# Designing a minibinder for a Crp/Fnr family regulator

The target is a Crp/Fnr family transcriptional regulator from Rhodobacterales.

Target sequence: MATGDRPLFKGAGHGGPQRAPPSRLQSFPIFSALSAESLAELAQGMREQQWGPGQLIFARGDAGDQMFAILSGRVRLTLSSARGREIVLRTLGPLDILGETALIDGEPRSADATAAEATSCLVLHRARFEAVAQRRPDIGMAMARHLCSNLRETNFQMESIALYDLQTRLVRFLLHTLAHMPDTGQGNLRRLTLSVSQAEVSAILGASRPKISQAFQTLISVGAIRRDGDALLCDMATLTDLCEGPAD

Starting binder: MFDDERDEQLFYYFFFFLEISRSLLKFFLKFAKSGNSSFEDLGELQRDLFQSFDENLNIVSRFLERQ

Co-folded model of the target and the binder:
Amino acid sequence: MATGDRPLFKGAGHGGPQRAPPSRLQSFPIFSALSAESLAELAQGMREQQWGPGQLIFARGDAGDQMFAILSGRVRLTLSSARGREIVLRTLGPLDILGETALIDGEPRSADATAAEATSCLVLHRARFEAVAQRRPDIGMAMARHLCSNLRETNFQMESIALYDLQTRLVRFLLHTLAHMPDTGQGNLRRLTLSVSQAEVSAILGASRPKISQAFQTLISVGAIRRDGDALLCDMATLTDLCEGPAD
Amino acid sequence: MFDDERDEQLFYYFFFFLEISRSLLKFFLKFAKSGNSSFEDLGELQRDLFQSFDENLNIVSRFLERQ
Repeated sequence: MATGDRPLFKGAGHGGPQRAPPSRLQSFPIFSALSAESLAELAQGMREQQWGPGQLIFARGDAGDQMFAILSGRVRLTLSSARGREIVLRTLGPLDILGETALIDGEPRSADATAAEATSCLVLHRARFEAVAQRRPDIGMAMARHLCSNLRETNFQMESIALYDLQTRLVRFLLHTLAHMPDTGQGNLRRLTLSVSQAEVSAILGASRPKISQAFQTLISVGAIRRDGDALLCDMATLTDLCEGPAD
Repeated sequence: MFDDERDEQLFYYFFFFLEISRSLLKFFLKFAKSGNSSFEDLGELQRDLFQSFDENLNIVSRFLERQ
């Protein structure tokens, strides 16, 4: 079993040296307000595991007894609609967590989670989380606040799709992405390296790939964005103006 | 007027909202039952939850009005 034919999910055999130090957890927004004692107890229950590009982390319908805190890489939460179309519910990156809803409510996983690139996570099992949360009320409170934040994020996505045309949805997506990046204080022109392909943007915004490509070209033509190598240079004033749009 | 891809996306995001809500409500009930959390913290969570539901209903209402 040391030779490489092992199932990729069995990274847990690396448990000993991958124990999480508490300082790695403090960077996660969900854990940032925890006491040092709570961080230490939580970290002791976590182990690092890796997935390769395209590897399934869990499937819709699985029993969910683990949650994951992303250290590096990217994860897509997806499902197939009744008509077979892929729908992206979330795209998650470093410092995000996933898998917590099934762990909390005991229901099967509601979506597939797939590593979009080489991904490393800290993994916490239900029994350990419950034991620590019983002793440390701030952990339970942090989880509840996290779930509230997820509701607000889902409402943002629903509002975008329900009430705005595609160009505005793309503008909202770009501004939202920029707002969740560290602000370097560079003024009006901000550099954005999108971690998602145009195919992924299509699945996020609910529009065909040609329409997404055309929407990007429109933003370029009006000067809202400009390509700069692998990045986009974003004119914040122009994007903000487009986001507010004309009156009805 | 309807965009089938857009409508389907909205439908599944609405289901996702409901699943997160169910998880949060079950967790909130555990919190209230345990007695480990301050009354003020539980009130804050309750207000946050109701605000999110109100916003969700407003989004759905505005969507239906535009159809």

All structures and binding effects here are model predictions, and experiments might show something different.

## Design 1: Y13F and D48E

The starting binder is the first template, the best design so far on which edits are made. Its Y13, in helix 1, hydrogen-bonds to the target backbone at V88 and I204, while D48, in helix 2, touches target C148.

Modeling suggests that with these edits the binder gains affinity, and this becomes the template. F13 gives up the hydrogen bonds but stays against target L89, Q157 and I161. The longer E48 reaches target R152 for a salt bridge. Either edit could account for the gain.

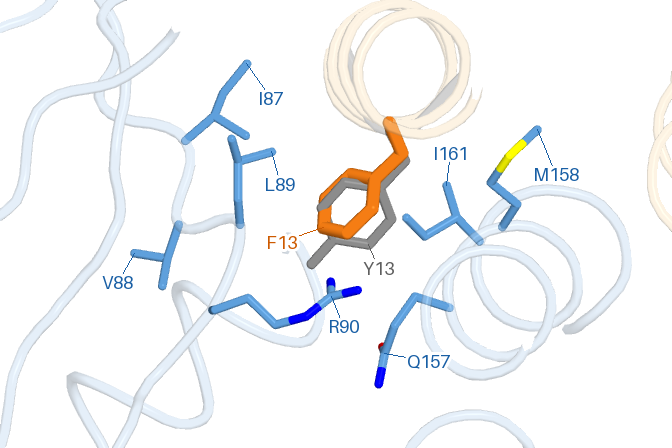
Y13F near target L89, Q157 and I161, with the old side chain gray, the new one orange and target residues blue. Here and below, any dashes link polar atoms that lie close in one sampled model; the description keeps to bonds found in a majority of the models.

## Design 2: L10M and F27V

In helix 1, L10 lies against target M158, I161 and A162, and F27 covers target I104, F129, G140, M143 and A144.

This variant is predicted to engage the target about as strongly as the template, which stays. M10 keeps leucine's partners, while V27 retains only I104 and A144. A large ring seems unnecessary at 27.

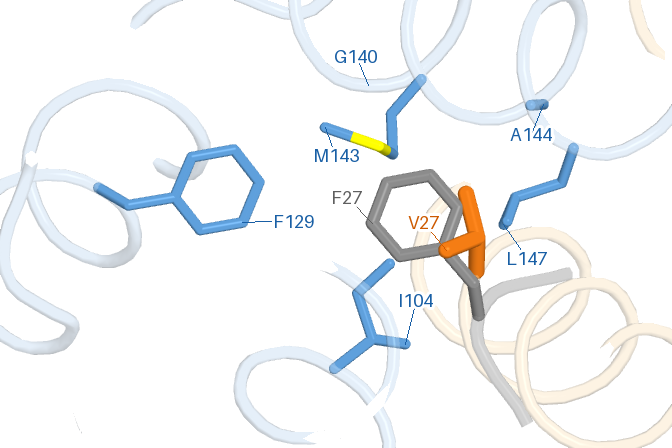
F27V near target I104, F129, M143 and A144.

## Design 3: E19S and N56I

Binder E19 hydrogen-bonds to target S110, and N56, in helix 2, to target N155.

The variant loses predicted affinity and is dropped. S19 only grazes the target. I56 touches target N155 and M158 without the hydrogen bond, and binder F17 and I59 lose contact with N155. The branched isoleucine may fit awkwardly, though the shortened side chain at 19 could also be responsible.

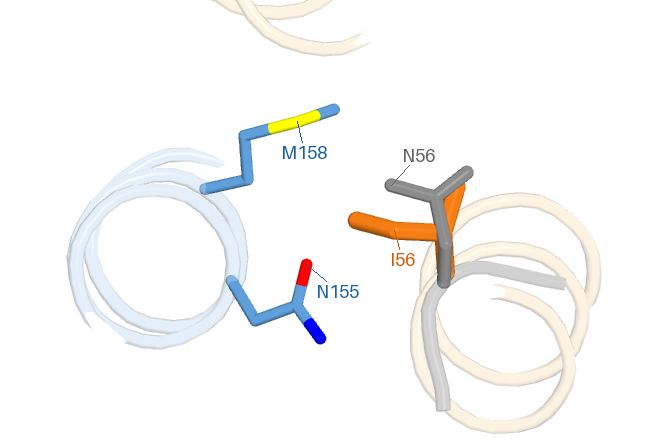
N56I beside target N155 and M158.

## Design 4: E8M and E48L

Binder E8 hydrogen-bonds to target S81 and pairs with R85, while E48 pairs with target R152.

Together, these edits give a computed affinity that is roughly conserved, and the template stands. M8 still touches target S81, and L48 target C148. Neither salt bridge appears essential, although a new one between binder R62 and target E159 may compensate.

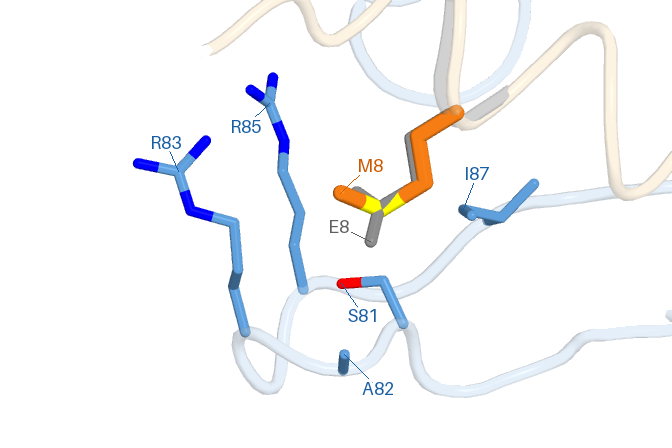
E8M near target S81, R83 and R85.

## Design 5: E44D and S52L

In helix 2, E44 forms a salt bridge with target R145, and S52 sits against target L151.

The model suggests that these edits hardly affect recognition, so neither is kept. D44 has no stable contact, whereas L52 spreads across target C148, L151 and R152. The added packing may offset the lost bridge, or both may matter little.

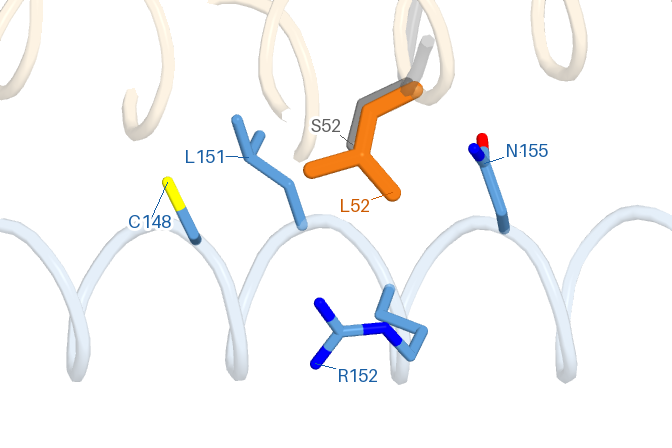
S52L near target C148, L151 and R152.

## Design 6: K30M and R66K

Binder K30 pairs with target E130. R66, at the end of helix 2, pairs with target D248 and hydrogen-bonds to the L163 backbone.

Put simply, the binder is expected to stick much as before, and the template is unchanged. M30 makes no lasting contact, and K66 hydrogen-bonds to the backbone of target A162. Both lost salt bridges probably contribute little.

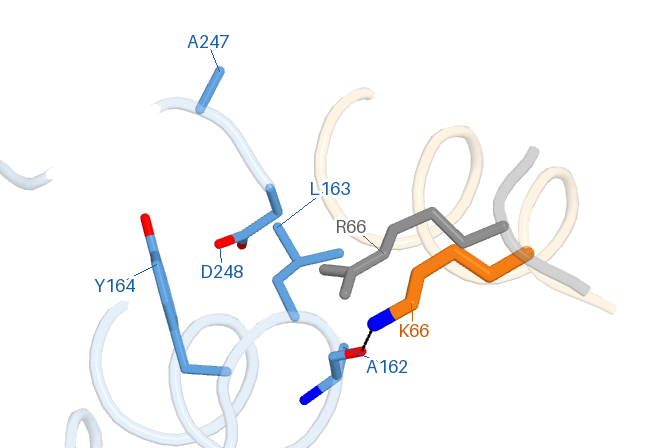
R66K near target A162, L163 and D248.

## Design 7: Q9R, F27Y and R66E

Binder Q9 touches target I161 and hydrogen-bonds to the I204 backbone. F27 covers the patch around target M143, and R66 holds target L163 and D248.

Modeling suggests that the binder retains its affinity, and the edits are set aside. R9 preserves the backbone bond but approaches the like-charged target R169. Y27 covers most of the same patch, and E66 only brushes the target. All three positions appear accommodating.

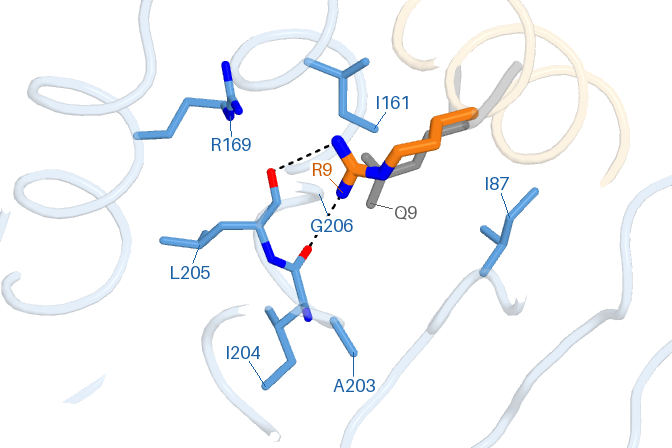
Q9R near target I161, R169 and I204.

## Design 8: L10Q, E44A and V60A

Binder L10 meets target M158, I161 and A162, E44 pairs with target R145, and V60, in helix 2, grazes target M158.

This variant is predicted to engage the target far less strongly than the template and is discarded. Q10 keeps the same neighbors, while A44 and A60 make no stable contact. Since design 5 tolerates losing the R145 bridge, likelier causes are a polar amide on a hydrophobic surface or weaker packing within the binder around A60.

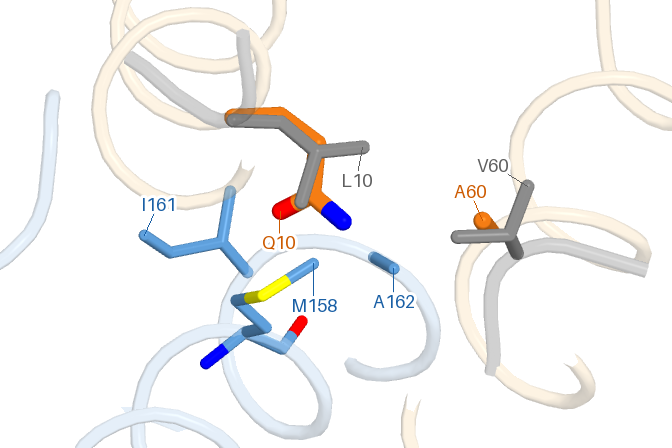
L10Q and V60A near target M158, I161 and A162.

## Design 9: E48A, I59D and R62T

Along helix 2, E48 pairs with target R152, I59 rests on target N155, M158 and E159, and R62 touches target L163.

The variant loses a great deal of predicted affinity, so the template stays. A48 still touches target C148 and T62 target L163, but D59 keeps only target E159. Replacing hydrophobic packing with an acid beside another acid is a plausible cause, though it is not tested alone.

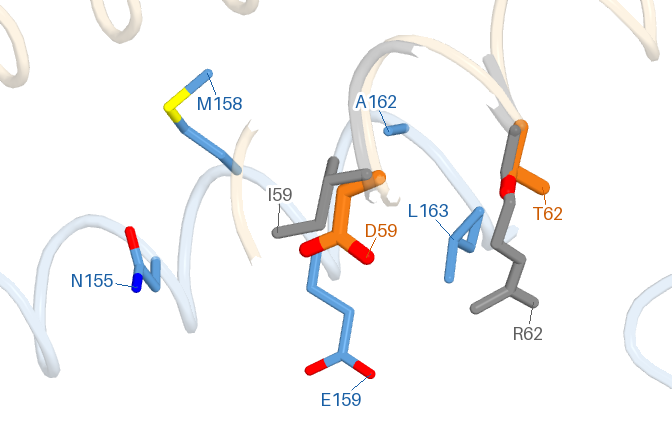
I59D and R62T near target M158, E159 and L163.

## Design 10: L10H, S23N and E48Y

Binder L10 occupies the patch around target I161, and E48 pairs with target R152. S23, midway along helix 1, hydrogen-bonds to target D105 and the T101 backbone.

These edits give a computed affinity that is severely compromised, and none is kept. H10 loses target M158 and I161, N23 loses both hydrogen bonds, and Y48 touches R152 without a salt bridge. Any could contribute, but a second large loss with a polar residue at 10 suggests that this site needs a hydrophobic one.

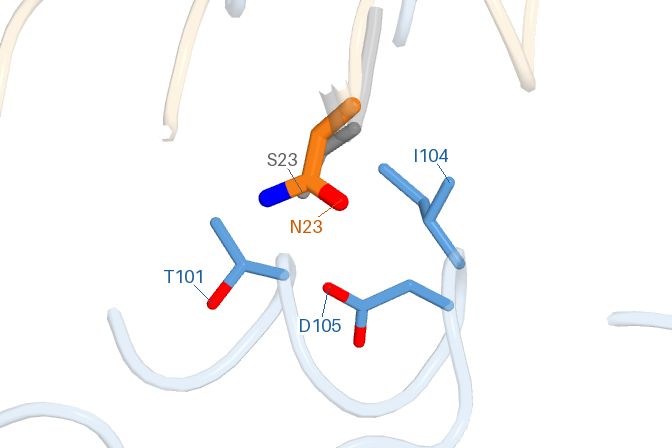
S23N near target T101, I104 and D105.

## Design 11: R6E and F13W

Binder R6 hydrogen-bonds to the target backbone at I161 and A162, close to the like-charged R169. F13 touches target L89, Q157 and I161.

The model suggests that this pair hinders recognition, and it is dropped. E6 trades the backbone bonds for a salt bridge to R169, and W13 adds target T154 and M158. However, binder Q9 loses its bond to target I204, and L10 loses target I161. The bulky indole or the reversed charge may displace this end of the helix.

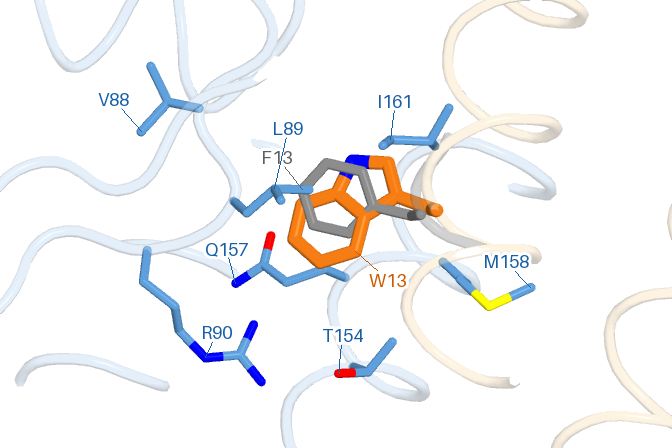
F13W near target L89, T154, M158 and I161.

## Design 12: F13E, R22H and R66S

Binder F13 sits against target L89, Q157 and I161, while R22 and R66 pair with target D105 and D248, respectively.

The binder is expected to stick about as tightly as before, leaving the template in place. E13 finds a salt bridge with target R90, H22 merely touches D105, and S66 disengages. The new bridge may make up for the lost ring.

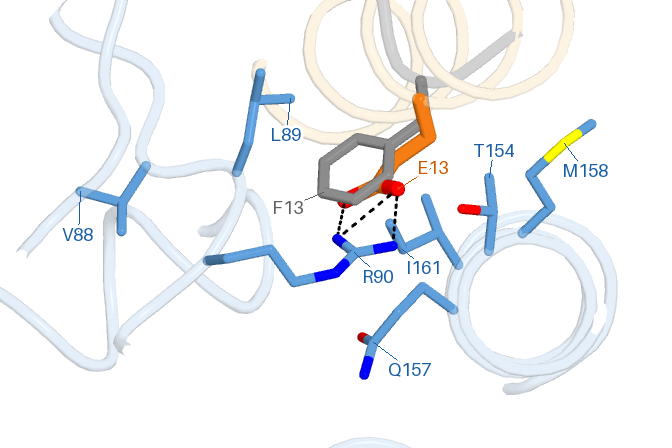
F13E near target L89, R90 and Q157.

## Design 13: S23K, F27L and F31L

Binder S23 hydrogen-bonds to target T101 and D105. Farther along helix 1, F27 covers the patch around target I104 and M143, and F31 touches target G140 and M141.

Modeling suggests that the binder gains affinity, and this design becomes the template. K23 forms salt bridges with target D105 and E107. L27 keeps target I104, M143 and A144, and L31 keeps its predecessor's partners. A positive charge facing an acidic loop is an appealing explanation, but the leucines may contribute too.

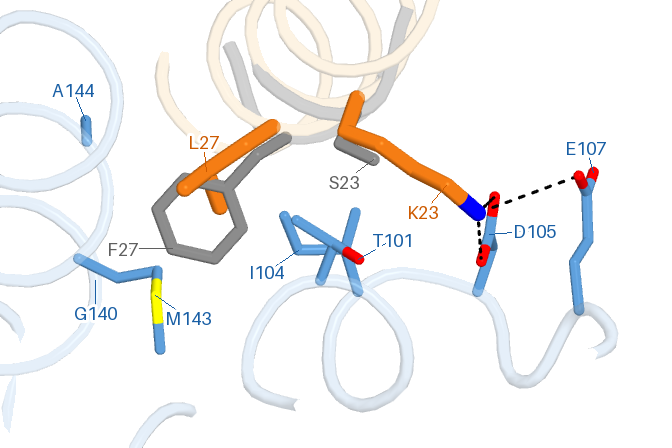
F27L and S23K near target I104, D105, E107 and M143.

## Design 14: K23R and I59H

Binder K23 pairs with target D105 and E107, and I59 lies on target N155, M158 and E159.

This variant is predicted to engage the target less strongly than the template and is not kept. R23 preserves both salt bridges, whereas H59 loses M158, as D59 does. That points toward position 59, although arginine's bulk could also matter.

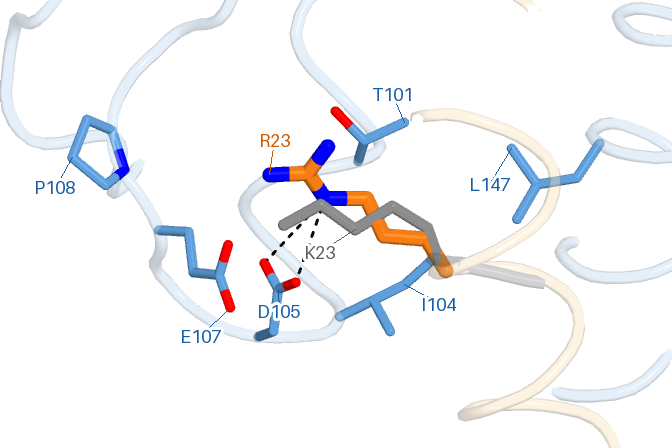
K23R near target I104, D105 and E107.

## Design 15: E19H and N56F

Binder E19 now sits near the like-charged target E107, and N56 hydrogen-bonds to target N155.

The variant keeps its predicted affinity, and the template stays. H19 removes the charge conflict and hydrogen-bonds to target S110, while F56 touches only target M158. The bond to N155 seems dispensable, so its loss alone is unlikely to explain design 3.

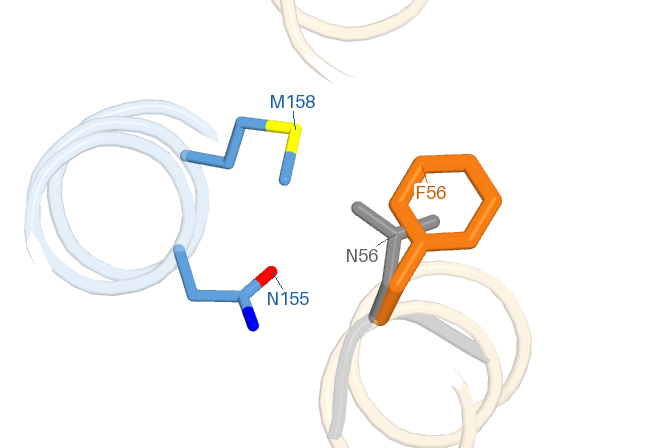
N56F beside target N155 and M158.

## Design 16: D4Q, Q9T and N56F

Binder D4 pairs with target R83, Q9 hydrogen-bonds to the target I204 backbone, and N56 to target N155.

These edits give a computed affinity that is essentially conserved, and they are not carried forward. Q4 still touches R83, T9 hydrogen-bonds to target R85 instead, and F56 again meets target M158. These polar contacts appear replaceable.

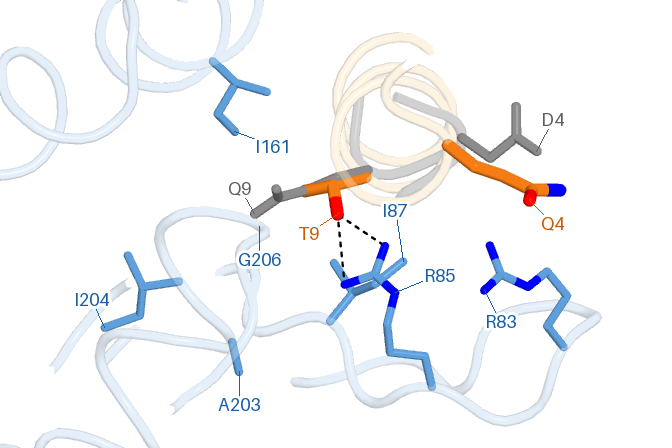
Q9T and D4Q near target R83, R85 and G206.

## What this target wants

The best binder is design 13, which carries Y13F, S23K, F27L, F31L and D48E. It is predicted to bind far better than the start, with a confidently modeled interface.

Final binder: MFDDERDEQLFYFFFFFLEISRKLLKLFLKLAKSGNSSFEDLGELQRELFQSFDENLNIVSRFLERQ

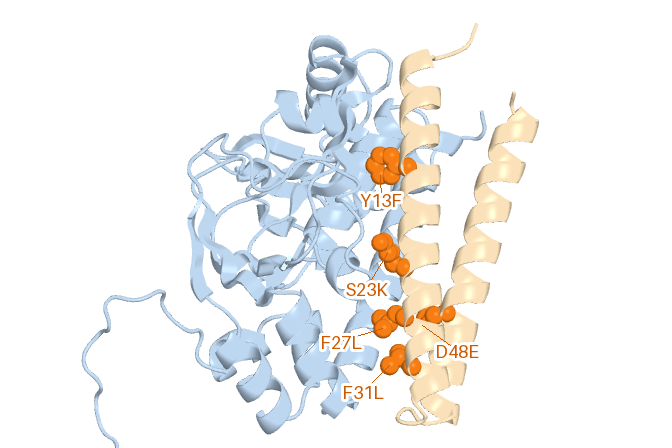
The final complex, with the target pale blue, the binder pale orange and side chains that differ from the start as orange spheres.

The predictions favor a hydrophobic binder face along the target helix running from G140 to L163. Binder L10, F13, F17, I20, L24, L27, L31, L45 and I59 supply much of it, though F17, I20, L24 and L45 are never edited. Leucine or methionine suits position 10, and isoleucine suits 59, both beside target M158. Position 13 does well with phenylalanine and tolerates glutamate, while leucine is enough at 27 and 31.

Around that face, the predictions favor lysine at binder position 23, facing target D105 and E107, and glutamate at 48, facing target R152, although leucine is tolerated there. Binder positions 9 and 66 are permissive.

They disfavor polar replacements at binder positions 10 and 59, along with the pairs R6E with F13W and E19S with N56I. Every design combines edits, so the role of any single residue remains an inference.